# Nanobody replacements against endoribonuclease YbeY

Target, endoribonuclease YbeY from Gemmatimonadota: MLMGVARRVLAWERAPAGSRVEITLLSAAAMRRLNRRATGRRGLTDVIAYALPQPDGRLVGDVYICPAAAARVARNGVGMNEELMRLAVHGTLHVLGYDHPESARRTRSAMWRLQERYVQRLVRSRR

Starting nanobody, numbered sequentially along its chain: QVQLQESGGGLVQAGGSLRLSCAASGRTSGIVLMGWYRQAPGKERELVATITRYGYTRYADSVRGRFTIARDNAKNTVYLQMNSLNPEDTAVYYCNAFSVDEATQDITDYWGQGTQVTVSS

Folding the sequences together gives this model.
Amino acid sequence: MLMGVARRVLAWERAPAGSRVEITLLSAAAMRRLNRRATGRRGLTDVIAYALPQPDGRLVGDVYICPAAAARVARNGVGMNEELMRLAVHGTLHVLGYDHPESARRTRSAMWRLQERYVQRLVRSRR
Amino acid sequence: QVQLQESGGGLVQAGGSLRLSCAASGRTSGIVLMGWYRQAPGKERELVATITRYGYTRYADSVRGRFTIARDNAKNTVYLQMNSLNPEDTAVYYCNAFSVDEATQDITDYWGQGTQVTVSS
Repeated sequence: MLMGVARRVLAWERAPAGSRVEITLLSAAAMRRLNRRATGRRGLTDVIAYALPQPDGRLVGDVYICPAAAARVARNGVGMNEELMRLAVHGTLHVLGYDHPESARRTRSAMWRLQERYVQRLVRSRR
Repeated sequence: QVQLQESGGGLVQAGGSLRLSCAASGRTSGIVLMGWYRQAPGKERELVATITRYGYTRYADSVRGRFTIARDNAKNTVYLQMNSLNPEDTAVYYCNAFSVDEATQDITDYWGQGTQVTVSS
């Protein structure tokens, strides 16, 4: 499911042929350890994305998602599958080079609006 | 079930350079992060540098600009180029690999045996 989400976002963004995103699910304990080692931050996060643009223009990256952390922030009426899709879209957009503020203004960013459009397209296609 | 083999340590004069290598073998497909840590006598092991499988890097502030981590995914090998060495870089350097077990979604740490780097003044 989530690998398919990443592939759809890459296609919608017209990423160069050969671009790819790997999505890996981690337990809360594993995500805490990765977050500490990779970013220096303590605590739990729901998604970590690593982008490495290739010299030939291909966009490649890793997205790590913690379902347990996602479950803690899922809103009333928003299913776990939709939240996981949101995280996969979010991580893929980071691999593609999009960015946002780290603050509460994140939800007003151009990246956030694009993310939500893609999430809604995915939700409609599953109904 | 990952084995790490380090090489490249040794004795070097201050201002000199060394290149460490760490080759991973075994079940390497789950490795998501590799890196170098160091431990000086009487001190705790500390981060030196990490690299993801697609090349995103992170460095300790004390080595930024002097050390470079690189990865050859075809060989599952990570390198640490250490330039402008000073005596405070003297330590045992350990290679680390973080591997994901997809069945449990947990990470297993693998560590090398360590290689000594000694920087004389």

All structures and binding effects here are computed predictions, not laboratory measurements.

## Trial 1

Q: Which is predicted to bind more strongly, the CDR3 variant p.Ile107Leu or the starting design?

A: The variant appears stronger and is carried forward. Leucine keeps isoleucine's contacts with target Leu26 and Ala30 and its backbone hydrogen bond to Arg33, and also reaches Leu34. Its different branching probably suits this hydrophobic patch between strand and helix.

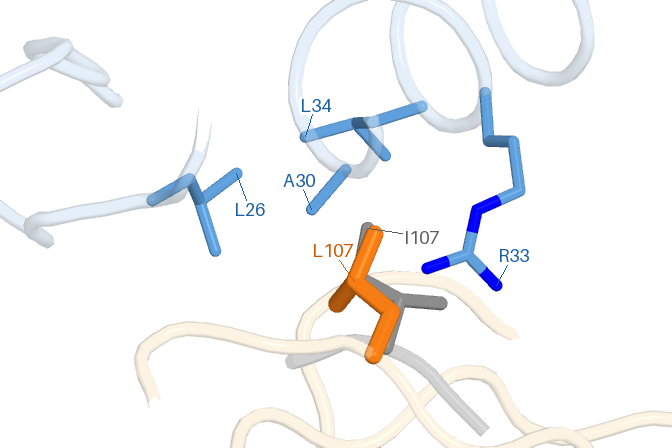
p.Ile107Leu beside target Leu26, Ala30, Arg33 and Leu34, with the old side chain gray, the new orange and the target blue. In every panel, a dashed line is a polar contact in that particular model; the description keeps to bonds found in a majority of the models.

## Trial 2

Q: Are p.Tyr54Ser (CDR2) and p.Glu102Tyr (CDR3) together worth pursuing?

A: Yes, predicted binding improves, and both are kept. Tyr54 lay across target Arg20, Glu22 and Val60 through Asp62. The smaller serine touches Gly61 and hydrogen-bonds to Asp62 through both backbone and side chain. Neither residue at 102 contacts the target steadily, but the replacements' contributions cannot be separated.

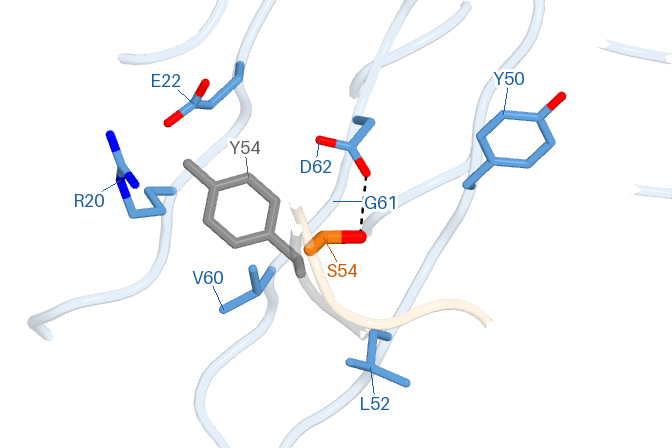
p.Tyr54Ser with target Arg20, Glu22, Gly61 and Asp62.

## Trial 3

Q: Do p.Arg53Asn and p.Ser54Asn, both in CDR2, tighten or loosen the grip?

A: They loosen it greatly in the prediction. Position 53 trades a salt bridge with target Glu22 for a hydrogen bond to Asp62, while position 54 leaves Asp62 for Tyr50. The rearranged loop may fit less well.

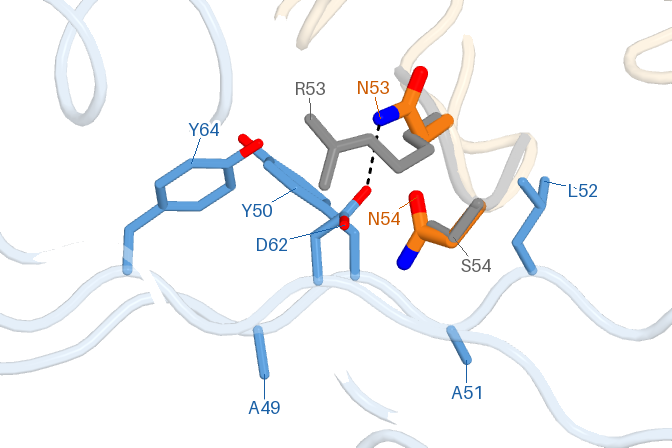
p.Arg53Asn and p.Ser54Asn near target Tyr50 and Asp62, with the old binder overlaid on the new pose.

## Trial 4

Q: What is your best estimate for p.Val32Ile (CDR1) with p.Asp106Tyr (CDR3)?

A: Binding weakens sharply, by this estimate. Val32 rested against target Tyr64, and Asp106 formed a salt bridge with Arg33. The variant cannot be placed reliably, so added bulk and lost charge are only possible explanations.

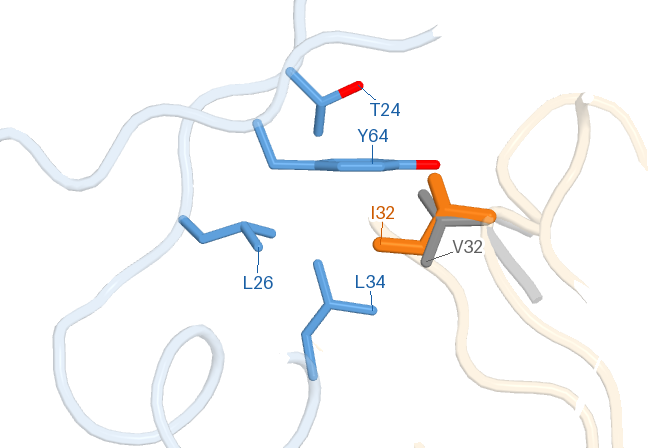
p.Val32Ile with target Leu26, Leu34 and Tyr64.

## Trial 5

Q: Do p.Arg58Asp (CDR2) and p.Asn96Gln (CDR3) favor or disfavor binding?

A: They are predicted to disfavor it strongly. Arg58 hydrogen-bonded to the backbone of target Arg36 and Arg37 and touched Ala38 and Thr39. Aspartate, unable to donate such bonds, disengages. Gln96 preserves the hydrogen bond to Arg37, making position 58 the likelier cause.

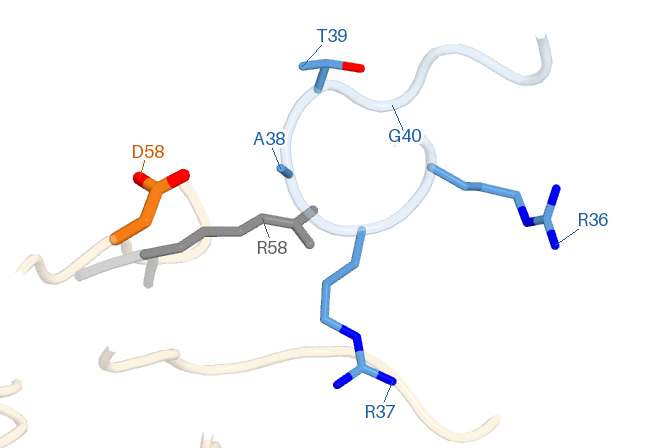
p.Arg58Asp beside target Arg36 through Gly40.

## Trial 6

Q: How does p.Thr50Asn with p.Ser54Asp, both in CDR2, rank against the best design so far?

A: Its predicted binding is much weaker. Asn50 bonds to the backbone of target Arg37, which threonine only grazed. However, Asp54 gives up serine's bonds to target Asp62 and moves to Tyr50, perhaps through repulsion between like charges.

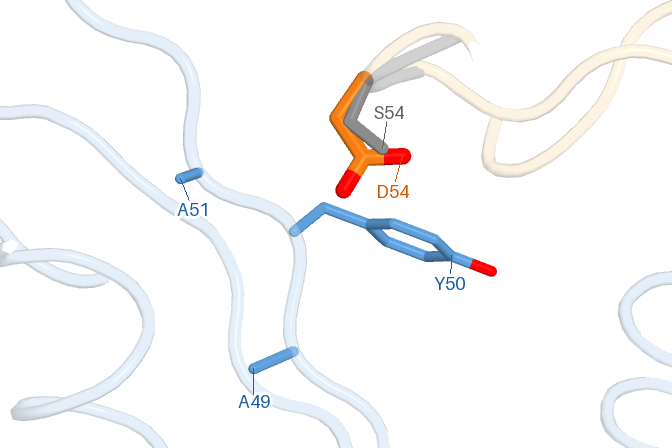
p.Ser54Asp near target Ala49, Tyr50 and Ala51, with the old binder overlaid on the new pose.

## Trial 7

Q: Is p.Arg58Asn (CDR2) with p.Gln105Gly (CDR3) worth pursuing?

A: Not for binding, which is predicted to stay about the same, so neither is kept. Asn58 still bonds to the backbone of target Arg37 and touches Ala38 and Thr39, suggesting that a neutral donor can serve here. Gly105 loses contact with target Leu25 and Leu26 but retains the backbone bonds to Ser27, which need no side chain.

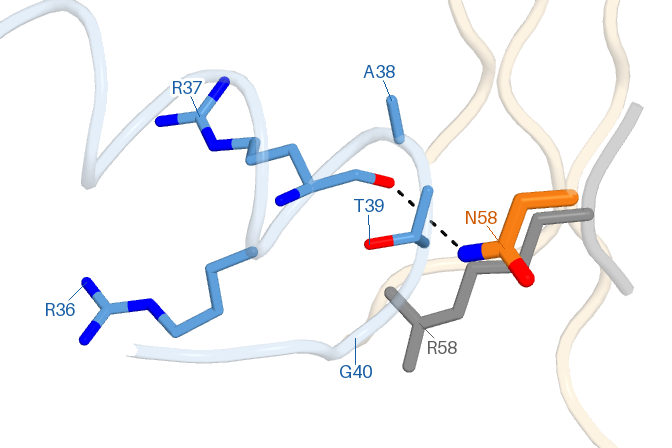
p.Arg58Asn beside target Arg36 through Gly40.

## Trial 8

Q: Would p.Leu33Phe (CDR1) and p.Asn96Leu (CDR3) strengthen or weaken the grip?

A: The computed grip weakens markedly. Phe33 stays against target Leu34 but exchanges Arg37 for Ala38. Leu96 cannot reproduce asparagine's hydrogen bond and only brushes Arg37. Either the bulkier ring or the missing polar partner could be responsible.

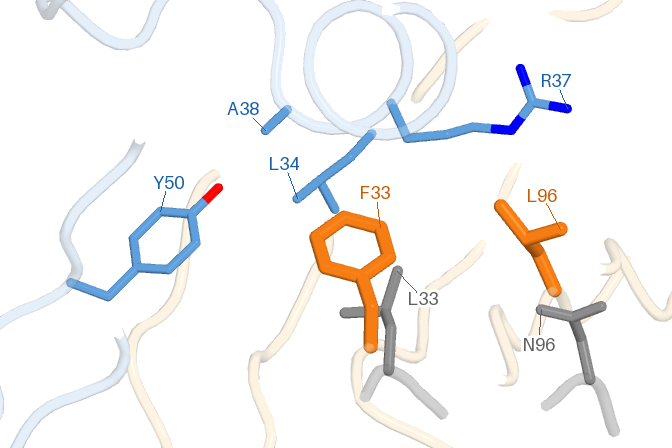
p.Leu33Phe and p.Asn96Leu with target Leu34, Arg37 and Ala38.

## Trial 9

Q: Do you estimate that p.Leu33Met (CDR1) and p.Arg58Gly (CDR2) strengthen, weaken or preserve binding?

A: They weaken it greatly, by this estimate. Met33 keeps target Leu34 but shifts from Arg37 to Tyr50. Gly58, like aspartate earlier, loses its hold on the target helix, a plausible cause although methionine may contribute.

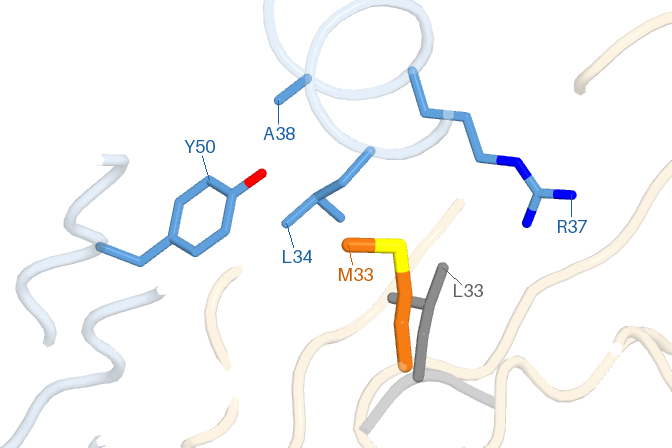
p.Leu33Met with target Leu34, Arg37 and Tyr50.

## Trial 10

Q: Does p.Thr52Asn in CDR2 favor or disfavor binding?

A: It strongly disfavors predicted binding. Asparagine still touches target Tyr50 but loses threonine's hydrogen bond to Asp62, and neighboring Arg53 and Ser54 lose contacts too. Threonine's compact, branched shape may help position the loop.

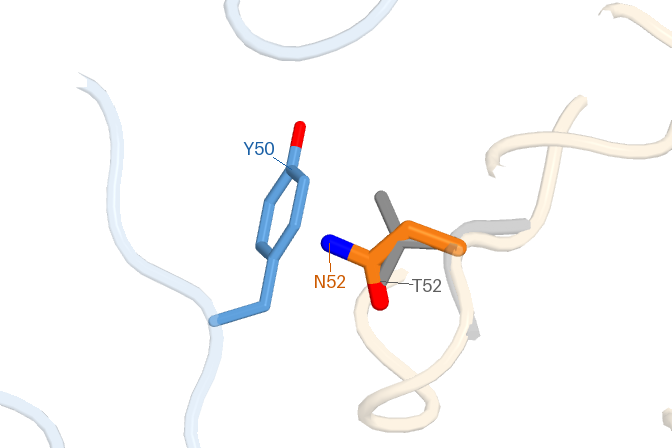
p.Thr52Asn beside target Tyr50, with the old binder overlaid on the new pose.

## Trial 11

Q: Which binds more strongly, the CDR2 variant with p.Thr50Ile and p.Ser54Phe or the best design so far?

A: The best design so far, by a wide predicted margin. Ile50 fits more closely against target Arg37 and Ala38. Phe54 covers the patch tyrosine once occupied but loses serine's bonds to Asp62. Hydrophobic bulk may suit this charged surface poorly.

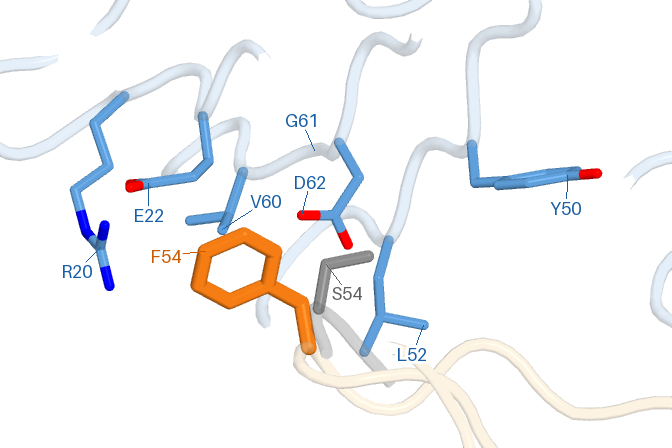
p.Ser54Phe with target Arg20, Glu22, Val60 and Asp62.

## Trial 12

Q: Are p.Tyr56Asn (CDR2) and p.Asp109Gly (CDR3) worth pursuing?

A: No, the pair is expected to bind far worse. Asn56 keeps target Tyr50 but no longer reaches Thr39. Gly109 forfeits salt bridges with target Arg33 and Arg37, probably a costly loss against this positively charged helix, though neither replacement is tested alone.

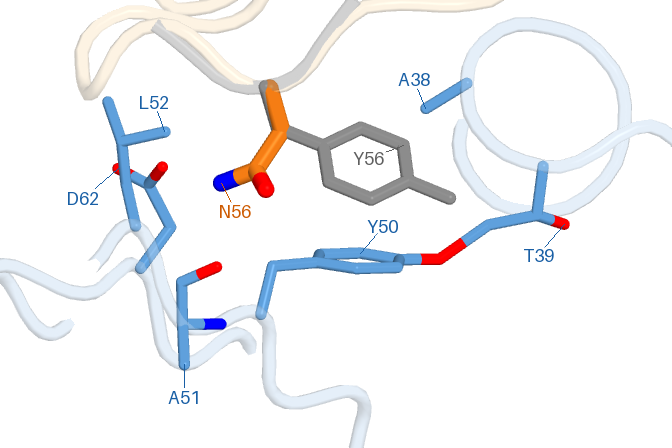
p.Tyr56Asn with target Thr39 and Tyr50.

## Trial 13

Q: What do p.Thr52Ser (CDR2) and p.Asp106Arg (CDR3) do to the grip?

A: They loosen it substantially in the model. Ser52 touches target Tyr50 but, like asparagine, misses Asp62. Arg106 loses aspartate's salt bridge with target Arg33 and may be repelled by it.

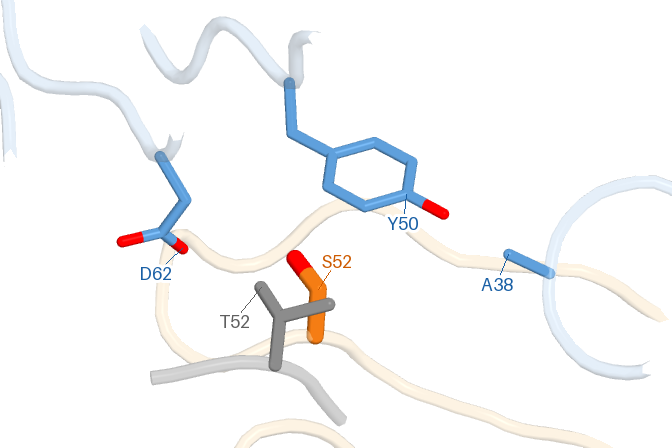
p.Thr52Ser with target Ala38, Tyr50 and Asp62.

## Trial 14

Q: What is your estimate for p.Arg53Pro (CDR2) with p.Phe98Leu (CDR3)?

A: Binding strengthens, by this estimate, and both are kept. Pro53 exchanges the salt bridge with target Glu22 for contact with Tyr50, which binder Val32 and Ser54 now also engage. Leu98 releases target Arg33 but keeps Leu34 and Arg37. Proline's rigidity may settle the loop against Tyr50, although leucine could also account for the gain.

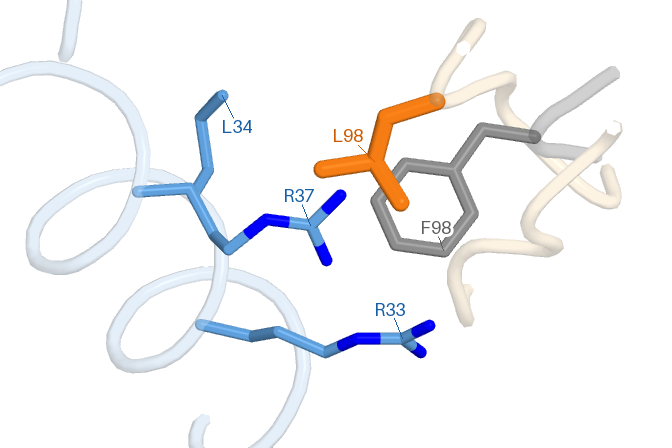
p.Phe98Leu with target Arg33, Leu34 and Arg37.

## Trial 15

Q: Do p.Val32Met (CDR1) and p.Pro53Ala (CDR2) favor or disfavor binding?

A: They disfavor it heavily in the prediction. Met32 keeps target Tyr64 but loses Leu34 and the backbone bond to Tyr50. Ala53 leaves Tyr50 and only skims Asp62. Binder Ser54 regains its bonds to Asp62, so these apparently cannot compensate for the lost packing.

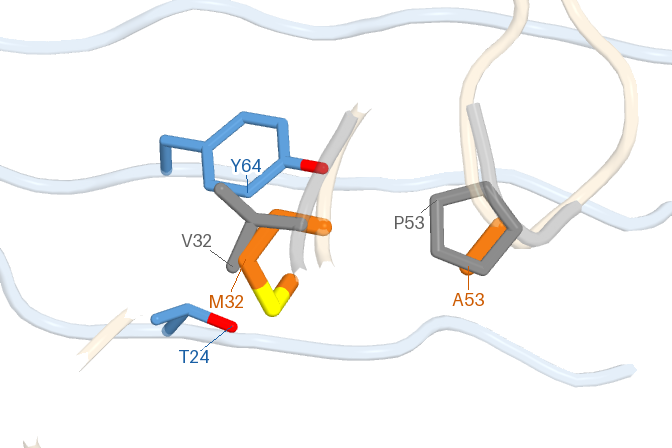
p.Val32Met and p.Pro53Ala with target Thr24 and Tyr64, with the old binder overlaid on the new pose.

## What the target wants

The best design overall comes from trial 14 and carries p.Arg53Pro, p.Tyr54Ser, p.Phe98Leu, p.Glu102Tyr and p.Ile107Leu. It is predicted to bind far better than the start, with moderate confidence in its interface.

Final sequence: QVQLQESGGGLVQAGGSLRLSCAASGRTSGIVLMGWYRQAPGKERELVATITPSGYTRYADSVRGRFTIARDNAKNTVYLQMNSLNPEDTAVYYCNALSVDYATQDLTDYWGQGTQVTVSS

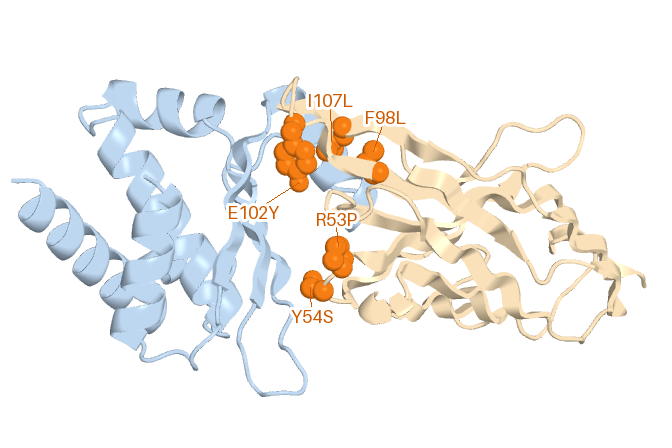
The final complex, with the target pale blue, the binder pale orange and side chains differing from the start as orange spheres.

The predictions favor aliphatic binder side chains around target Leu26, Ala30 and Leu34, supplied by Val32, Leu98 and Leu107. The target's charged helix suits polar partners: Asp109 for Arg33 and Arg37, Asn96 and framework Tyr37 for Arg37, and a hydrogen-bond donor at binder position 58 for the helix backbone. Against target Tyr50, the compact binder run of Thr52, Pro53 and Ser54 is preferred. Binder position 105 holds target Ser27 through its backbone, so its side chain seems less important.

The clearest replacement to avoid is p.Thr52Asn. Paired replacements also caution against enlarging binder residues 32, 33 or 54, placing aspartate or glycine at 58, and removing the acidic side chains at 106 or 109.